Changing a helical minibinder against a cone snail conotoxin-like protein

A tyrosine on one of the target's strands lay within reach of two helices of the starting binder, with other tyrosines and acidic residues nearby. The target was Conotoxin-like unassigned superfamily 08, from Conus ermineus, and the binder was 75 residues long.

Target sequence: MKLFMFTAIIFTMASTTVTARTCRNNMEVCAIQYDEMYDYCSCSNGGCIKDDPYKVAVPGMSVFTCQQISDFNICGQSQFVMKDPAYQINCRCRDGRYKVVHGGIKCE

Starting binder: GIEETEREIAELERMIAANAKKLAKYAKSGDEDADEIELKASAVTRHTANLERKVETLRKQLEELKEEEARVRAQ

Predicted structure:
């Protein structure tokens, strides 16, 4: 599968990259993947990081941001990792385990 | 140009319609996990809002392109 597979992938990504104001900061959620990739904003410092092995994830949904998860502070007790409508990662979980709650995502 | 912009708007409007269908399905599912449905709906709603803002921008650009074309033809 040669150049045409990469071209087809690019066109698919272009169809979903109706884009893209610049993200407010490096903490904003730049994309979410669950049934498909939903792109929200363009990261100013190089790109939305989708290959972080410590990414914020819950069953069936991965949440991406403009900076490595390791750069975030550990969440305080009951702090939202991600909360509507701000749609940014505020902190990371010490053990990397996340859960869906009313209004967003918290640490397990 | 005008035709390219019209094609881009049509593509975005197809995506908005697909998102509206997803949201309608979520509202009718009666699924037991309301928090997961809310999170999925929020992701789709935010994506739709971004698409709608892009369409609005493109419609303004389209109007400007059509006005420019009309001015050029009037010369």
């Amino acid at each position: 599968m040669k150049l045409f597979m990469f071209t087809a992938i690019i066109f698919t990504m272009a169809s979903t990259t109706v884009t893209a104001r610049t993200c407010r900061n490096n903490m904003e959620v730049c994309a979410i993947q669950y049934d498909e990739m939903y792109d929200y904003c363009s990261c100013s410092n190089g790109g939305c990081i989708k290959d972080d092995p410590y990414k914020v994830a819950v069953p069936g949904m991965s949440v991406f941001t403009c900076q490595q998860i390791s750069d975030f502070n550990i969440c305080g007790q009951s702090q939202f990792v991600m909360k509507d409508p701000a749609y940014q990662i505020n902190c990371r979980c010490r053990d990397g385990r996340y859960k869906v709650v009313h209004g967003g995502i918290k640490c397990e | 140009g005008i035709e390219e912009t019209e094609r881009e708007i049509a593509e975005l409007e197809r995506m908005i319609a697909a998102n509206a269908k997803k949201l309608a399905k979520y509202a009718k599912s009666g699924d037991e996990d309301a928090d997961e449905i809310e999170l999925k709906a929020s992701a789709v709603t935010r994506h739709t809002a971004n698409l709608e803002r892009k369409v609005e921008t493109l419609r303004k650009q389209l109007e400007e392109l059509k006005e420019e074309e009309a001015r050029v033809r009037a010369q």

All structures and outcomes here came from computer prediction, and none from an experiment. Each mutant was compared with its parent, the best design up to that point.

The first mutant changed glutamate 38 to methionine in the binder's second helix, where the glutamate hydrogen-bonded to the target's His102. Predicted affinity held about level. Methionine made no lasting contact, so that hydrogen bond seemed dispensable. The change was not kept.

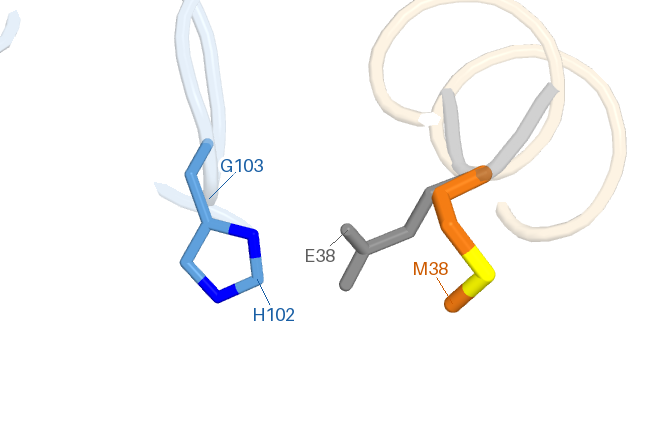
Glutamate 38 to methionine near target His102 and Gly103, with the old side chain gray, the new one orange and target residues blue. Here and below, any dashes link polar atoms that lie close in one sampled model; the text counts only contacts that most of the models share.

The next mutant combined lysine 22 to histidine, serine 42 to tyrosine, alanine 43 to tyrosine and valine 44 to phenylalanine. On the first helix, the lysine paired with target Asp35 and Glu36 and hydrogen-bonded to Tyr38, the strand tyrosine. On the second, the serine bonded to target Asp84, the alanine met Ile32, Tyr40 and Tyr87, and the valine lay against Tyr34 and Tyr38. The predicted loss was large, and no reliable bound arrangement emerged. Adjacent aromatic rings may have crowded the interface, though no single change could be blamed.

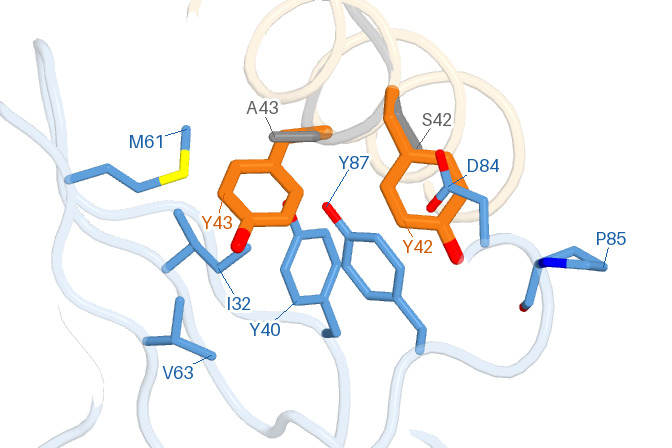
Alanine 43 and serine 42 to tyrosine, overlaid on the parent's pose, near target Ile32, Tyr40, Asp84 and Tyr87.

Aspartate 35 to leucine came with histidine 47 to glutamine. The aspartate rested against target Val101 and His102, bonding to the latter's backbone, while the histidine lay on target Tyr38. This mutant was expected to be a much weaker binder and could not be placed with confidence. Losing the hydrogen bond, the ring contact or both might explain it.

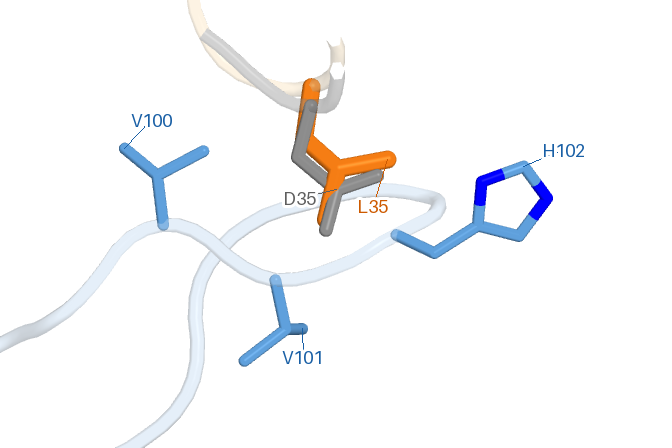
Aspartate 35 to leucine beside target Val100, Val101 and His102.

Leucine 39 to tyrosine was paired with lysine 40 to arginine. The leucine sat against the target's hydrophobic Met61, Val100 and Ile105, and the lysine against its Tyr34. Predicted affinity fell sharply, leaving the binding geometry uncertain. A rigid, polar-tipped ring may have fitted poorly where leucine had been.

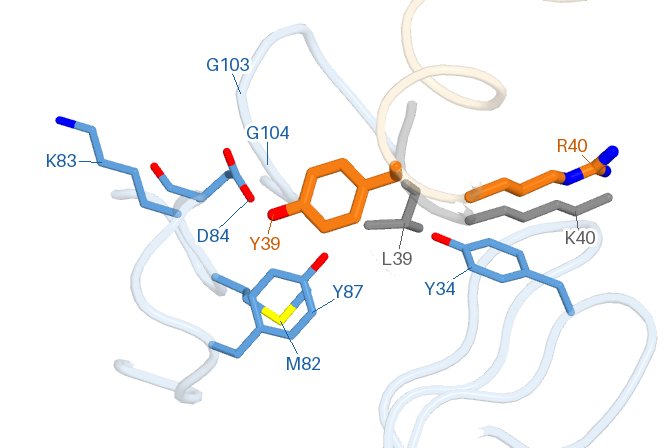
Leucine 39 to tyrosine and lysine 40 to arginine, with target Tyr34, Met82, Asp84 and Tyr87.

Another mutant changed glutamate 11 to serine, glutamate 36 to proline, leucine 39 to alanine and arginine 46 to glutamine. The first had no stable contact, the second touched target Val100, and the leucine covered the hydrophobic patch. The arginine lay on target Tyr40 and Tyr87 and paired with Glu28, close to the positive Arg21 and Arg24. A large predicted loss followed, with no dependable complex. Proline disrupts helices and alanine covers little surface, so several causes were plausible.

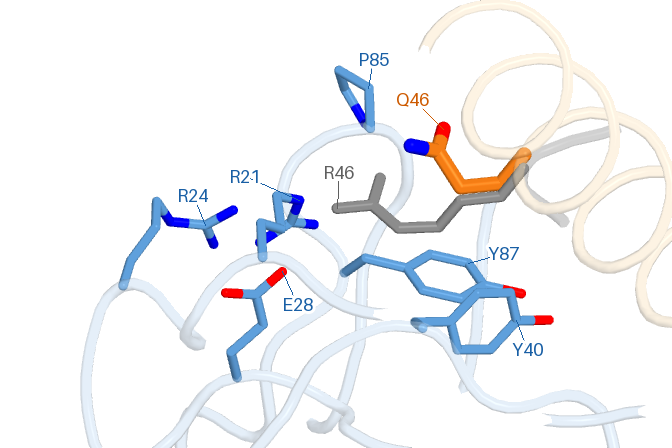
Arginine 46 to glutamine, overlaid on the parent's pose, among target Arg21, Arg24, Glu28, Tyr40 and Tyr87.

Lysine 40 to arginine returned alongside alanine 43 to valine. The lysine had touched target Tyr34; the alanine had touched Ile32, its backbone bonding to Tyr40 and Tyr87. Predicted affinity rose, and this mutant became the parent. Arginine added a hydrogen bond to target Tyr34, while valine kept alanine's contacts and also reached Tyr38 and Met61. The backbone of binder Ser42 gained a bond to target Tyr87, although binder Tyr26 lost touch with Tyr34. Valine plausibly filled spare hydrophobic space, but either change could have contributed.

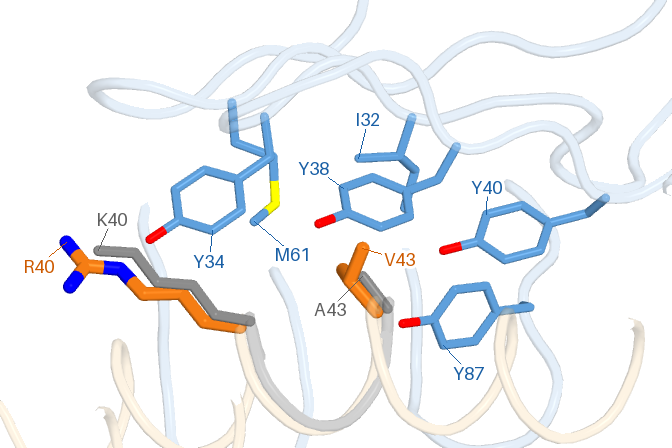
Alanine 43 to valine and lysine 40 to arginine, with target Ile32, Tyr34, Tyr38, Met61 and Tyr87.

Leucine 39 to alanine was then combined with histidine 47 to phenylalanine, altering the contacts with the target's hydrophobic patch and Tyr38, respectively. The result was expected to be a far weaker binder, and its placement was unreliable. Each replacement of binder Leu39 had accompanied a large predicted loss, suggesting that its size and shape mattered, although it was never changed alone.

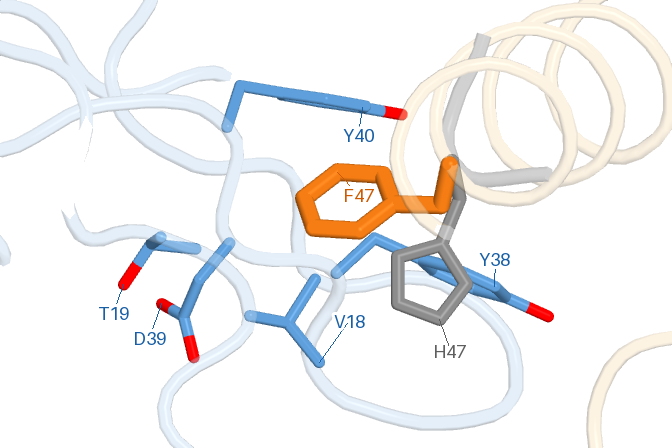
Histidine 47 to phenylalanine, overlaid on the parent's pose, near target Tyr38, Asp39 and Tyr40.

Glutamate 8 to glutamine and lysine 54 to arginine altered residues without a stable hold on the target. There was no clear predicted gain or loss, and the parent stayed. Glutamine grazed target Ser15 through Val18, and arginine leaned on Val18; these peripheral contacts apparently added little.

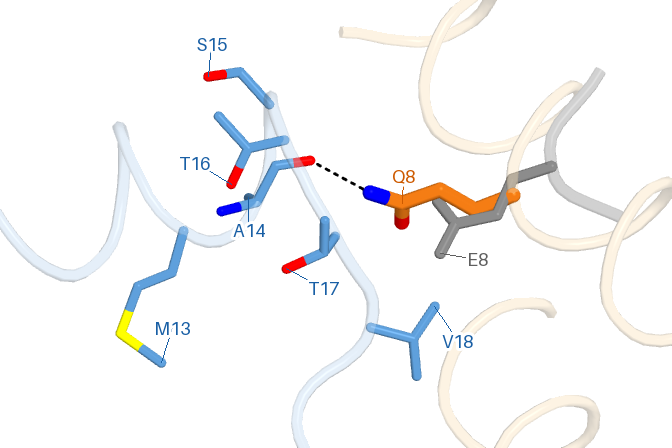
Glutamate 8 to glutamine beside target Met13 through Val18.

Glutamate 38 to lysine came with valine 43 to arginine. The glutamate bonded to target His102, and the valine nestled among Ile32, Tyr38, Met61 and Tyr87. Predicted affinity dropped steeply, and no trustworthy complex formed in the model. Since methionine had been tolerated at binder position 38, a long, charged arginine in valine's hydrophobic space was the likelier cause, though the charge reversal might also have mattered.

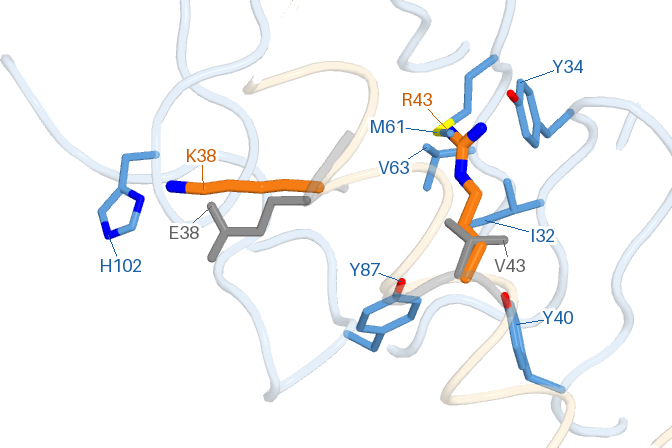
Valine 43 to arginine and glutamate 38 to lysine, overlaid on the parent's pose, with target Ile32, Met61, Tyr87 and His102.

Asparagine 50 to valine replaced a second-helix residue that, in this parent, only brushed target Val18, Asp39 and Tyr40. The mutant was expected to be a stronger binder and was carried forward. Valine settled against target Tyr40, probably offering the ring a better nonpolar partner than the amide had.

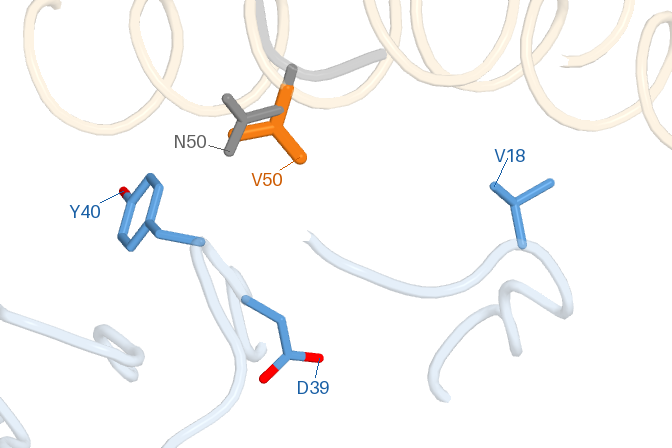
Asparagine 50 to valine near target Val18, Asp39 and Tyr40.

Next came glutamate 4 to alanine, methionine 15 to lysine, aspartate 31 to glycine in the binder's loop, and arginine 46 to lysine. Only the arginine had persistent contacts, lying on target Tyr40 and Tyr87 near Arg21 and Arg24. A predicted gain made this the new parent. Lysine kept the tyrosine contacts, hydrogen-bonded to the backbone of target Pro85 and no longer sat close to the arginines. Reduced repulsion and the new bond may have helped, but the other changes, though still out of contact, could have contributed.

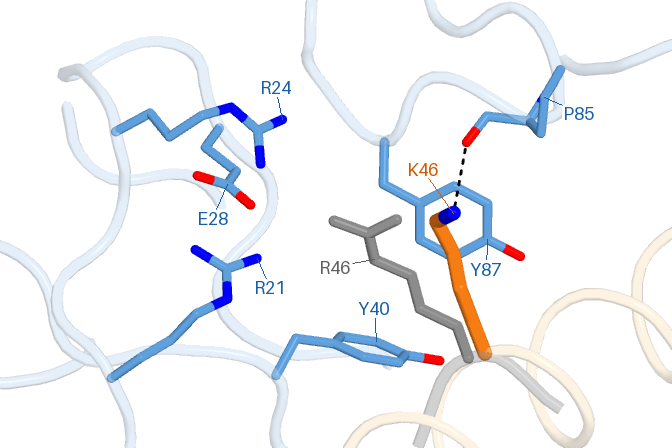
Arginine 46 to lysine among target Arg21, Arg24, Tyr40, Pro85 and Tyr87.

Glutamate 11 to arginine was tried with lysine 54 to glutamine. The glutamate had no regular partner, and the lysine skimmed target Val18 and Ala20. Predicted affinity barely moved, so neither was retained. Arginine found no partner either, and glutamine rested on target Val18 to little apparent effect.

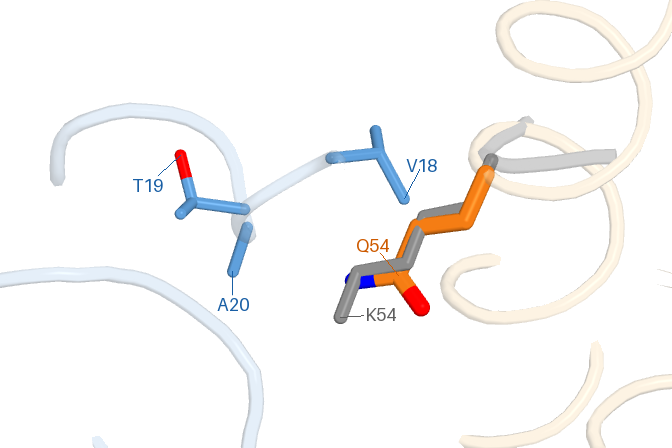
Lysine 54 to glutamine near target Val18, Thr19 and Ala20.

Lysine 22 to valine changed the residue that formed salt bridges with target Asp35 and Glu36 and bonded to Tyr38. The outcome was a predicted loss, and the parent stood. Short, uncharged valine kept none of those contacts, suggesting that this acidic loop favored a long, positive side chain.

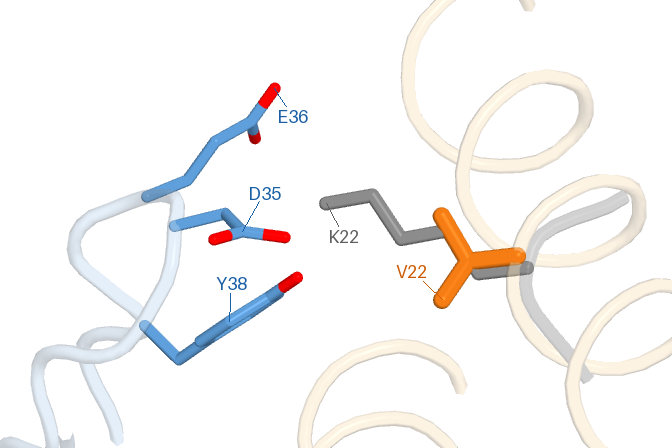
Lysine 22 to valine facing target Asp35, Glu36 and Tyr38.

Lysine 54 to glutamine was also made alone, at the residue skimming target Val18 and Ala20. Expected binding was essentially unchanged, and the lysine stayed. Glutamine again touched target Val18, a contact that seemed to matter little.

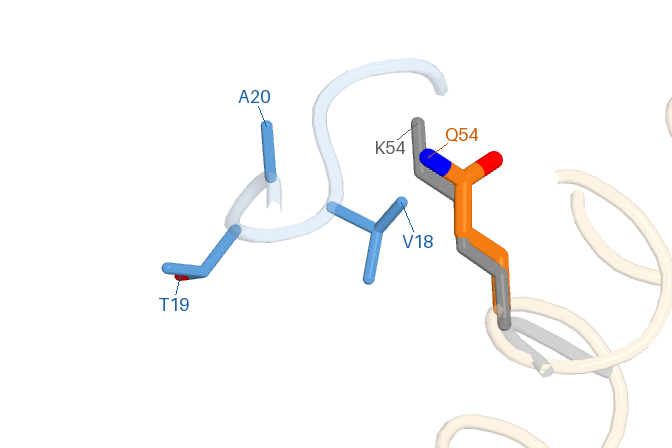
Lysine 54 to glutamine as a single change, beside target Val18, Thr19 and Ala20.

Arginine 53 to glutamate reversed the charge of a second-helix residue with no consistent contact in this parent. Predicted affinity remained similar, and the change was dropped. Glutamate also stayed clear of the target, which probably explained the indifference.

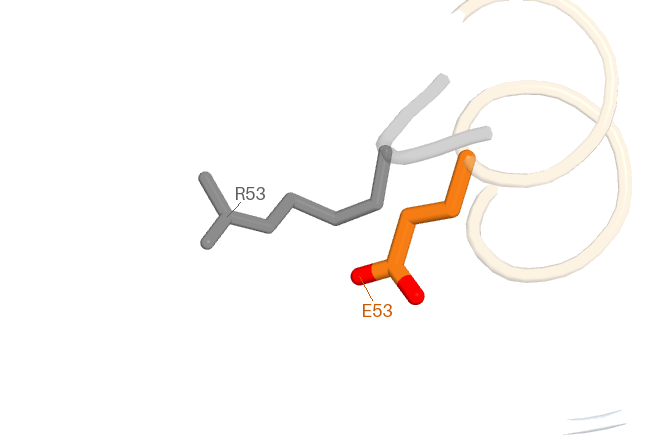
Arginine 53 to glutamate, with no target residue near enough to draw.

Lysine 46 to leucine altered the residue lying on target Tyr40 and Tyr87 and bonding to the Pro85 backbone. This mutant was expected to be a weaker binder and was set aside. Leucine kept the ring contacts but could not make the hydrogen bond. The backbone of binder Ser42 also lost its bond to target Tyr87, and binder Glu38 came near the like-charged target Asp84. Nonpolar contact alone seemed insufficient here.

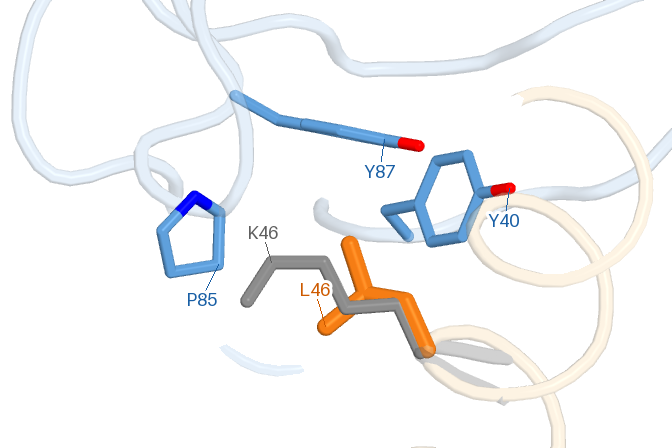
Lysine 46 to leucine with target Tyr40, Pro85 and Tyr87.

The best design therefore carried Ala4, Lys15, Gly31, Arg40, Val43, Lys46 and Val50. It was expected to be a much stronger binder than the starting design, with a confidently modelled interface.

Final binder: GIEATEREIAELERKIAANAKKLAKYAKSGGEDADEIELRASVVTKHTAVLERKVETLRKQLEELKEEEARVRAQ

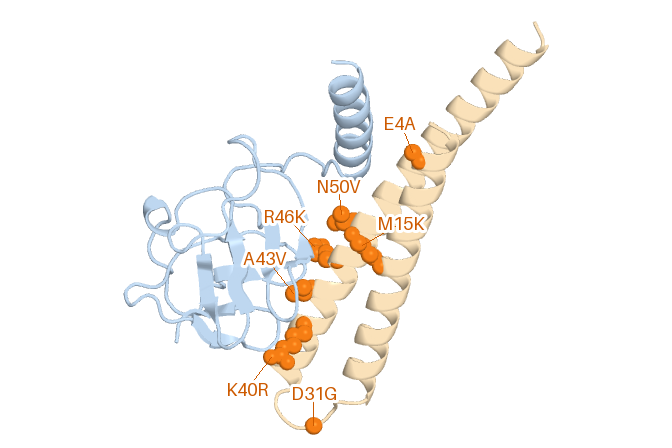
The whole final complex, with the target pale blue, the binder pale orange and side chains that differ from the start as orange spheres.

The predictions favored a helix presenting modest aliphatic side chains: binder Leu39 against target Met61, Val100 and Ile105, binder Val43 among target Ile32, Tyr34, Tyr38 and Met61, and binder Val50 on target Tyr40. Around these they favored long, positive residues, with binder Lys22 facing target Asp35 and Glu36, and binder Lys46 crossing target Tyr40 and Tyr87 to the Pro85 backbone. Binder Arg40 on target Tyr34 belonged to a predicted gain, and binder Asp35, Ser42, Val44 and His47 supplied further contacts, but none was tested alone. Binder positions 38, 53 and 54 tolerated the single changes tried. The predictions argued against nonpolar replacements for either key lysine and, less directly, against resizing Leu39, placing a bulky or charged residue at 43, or putting proline in the binding helix.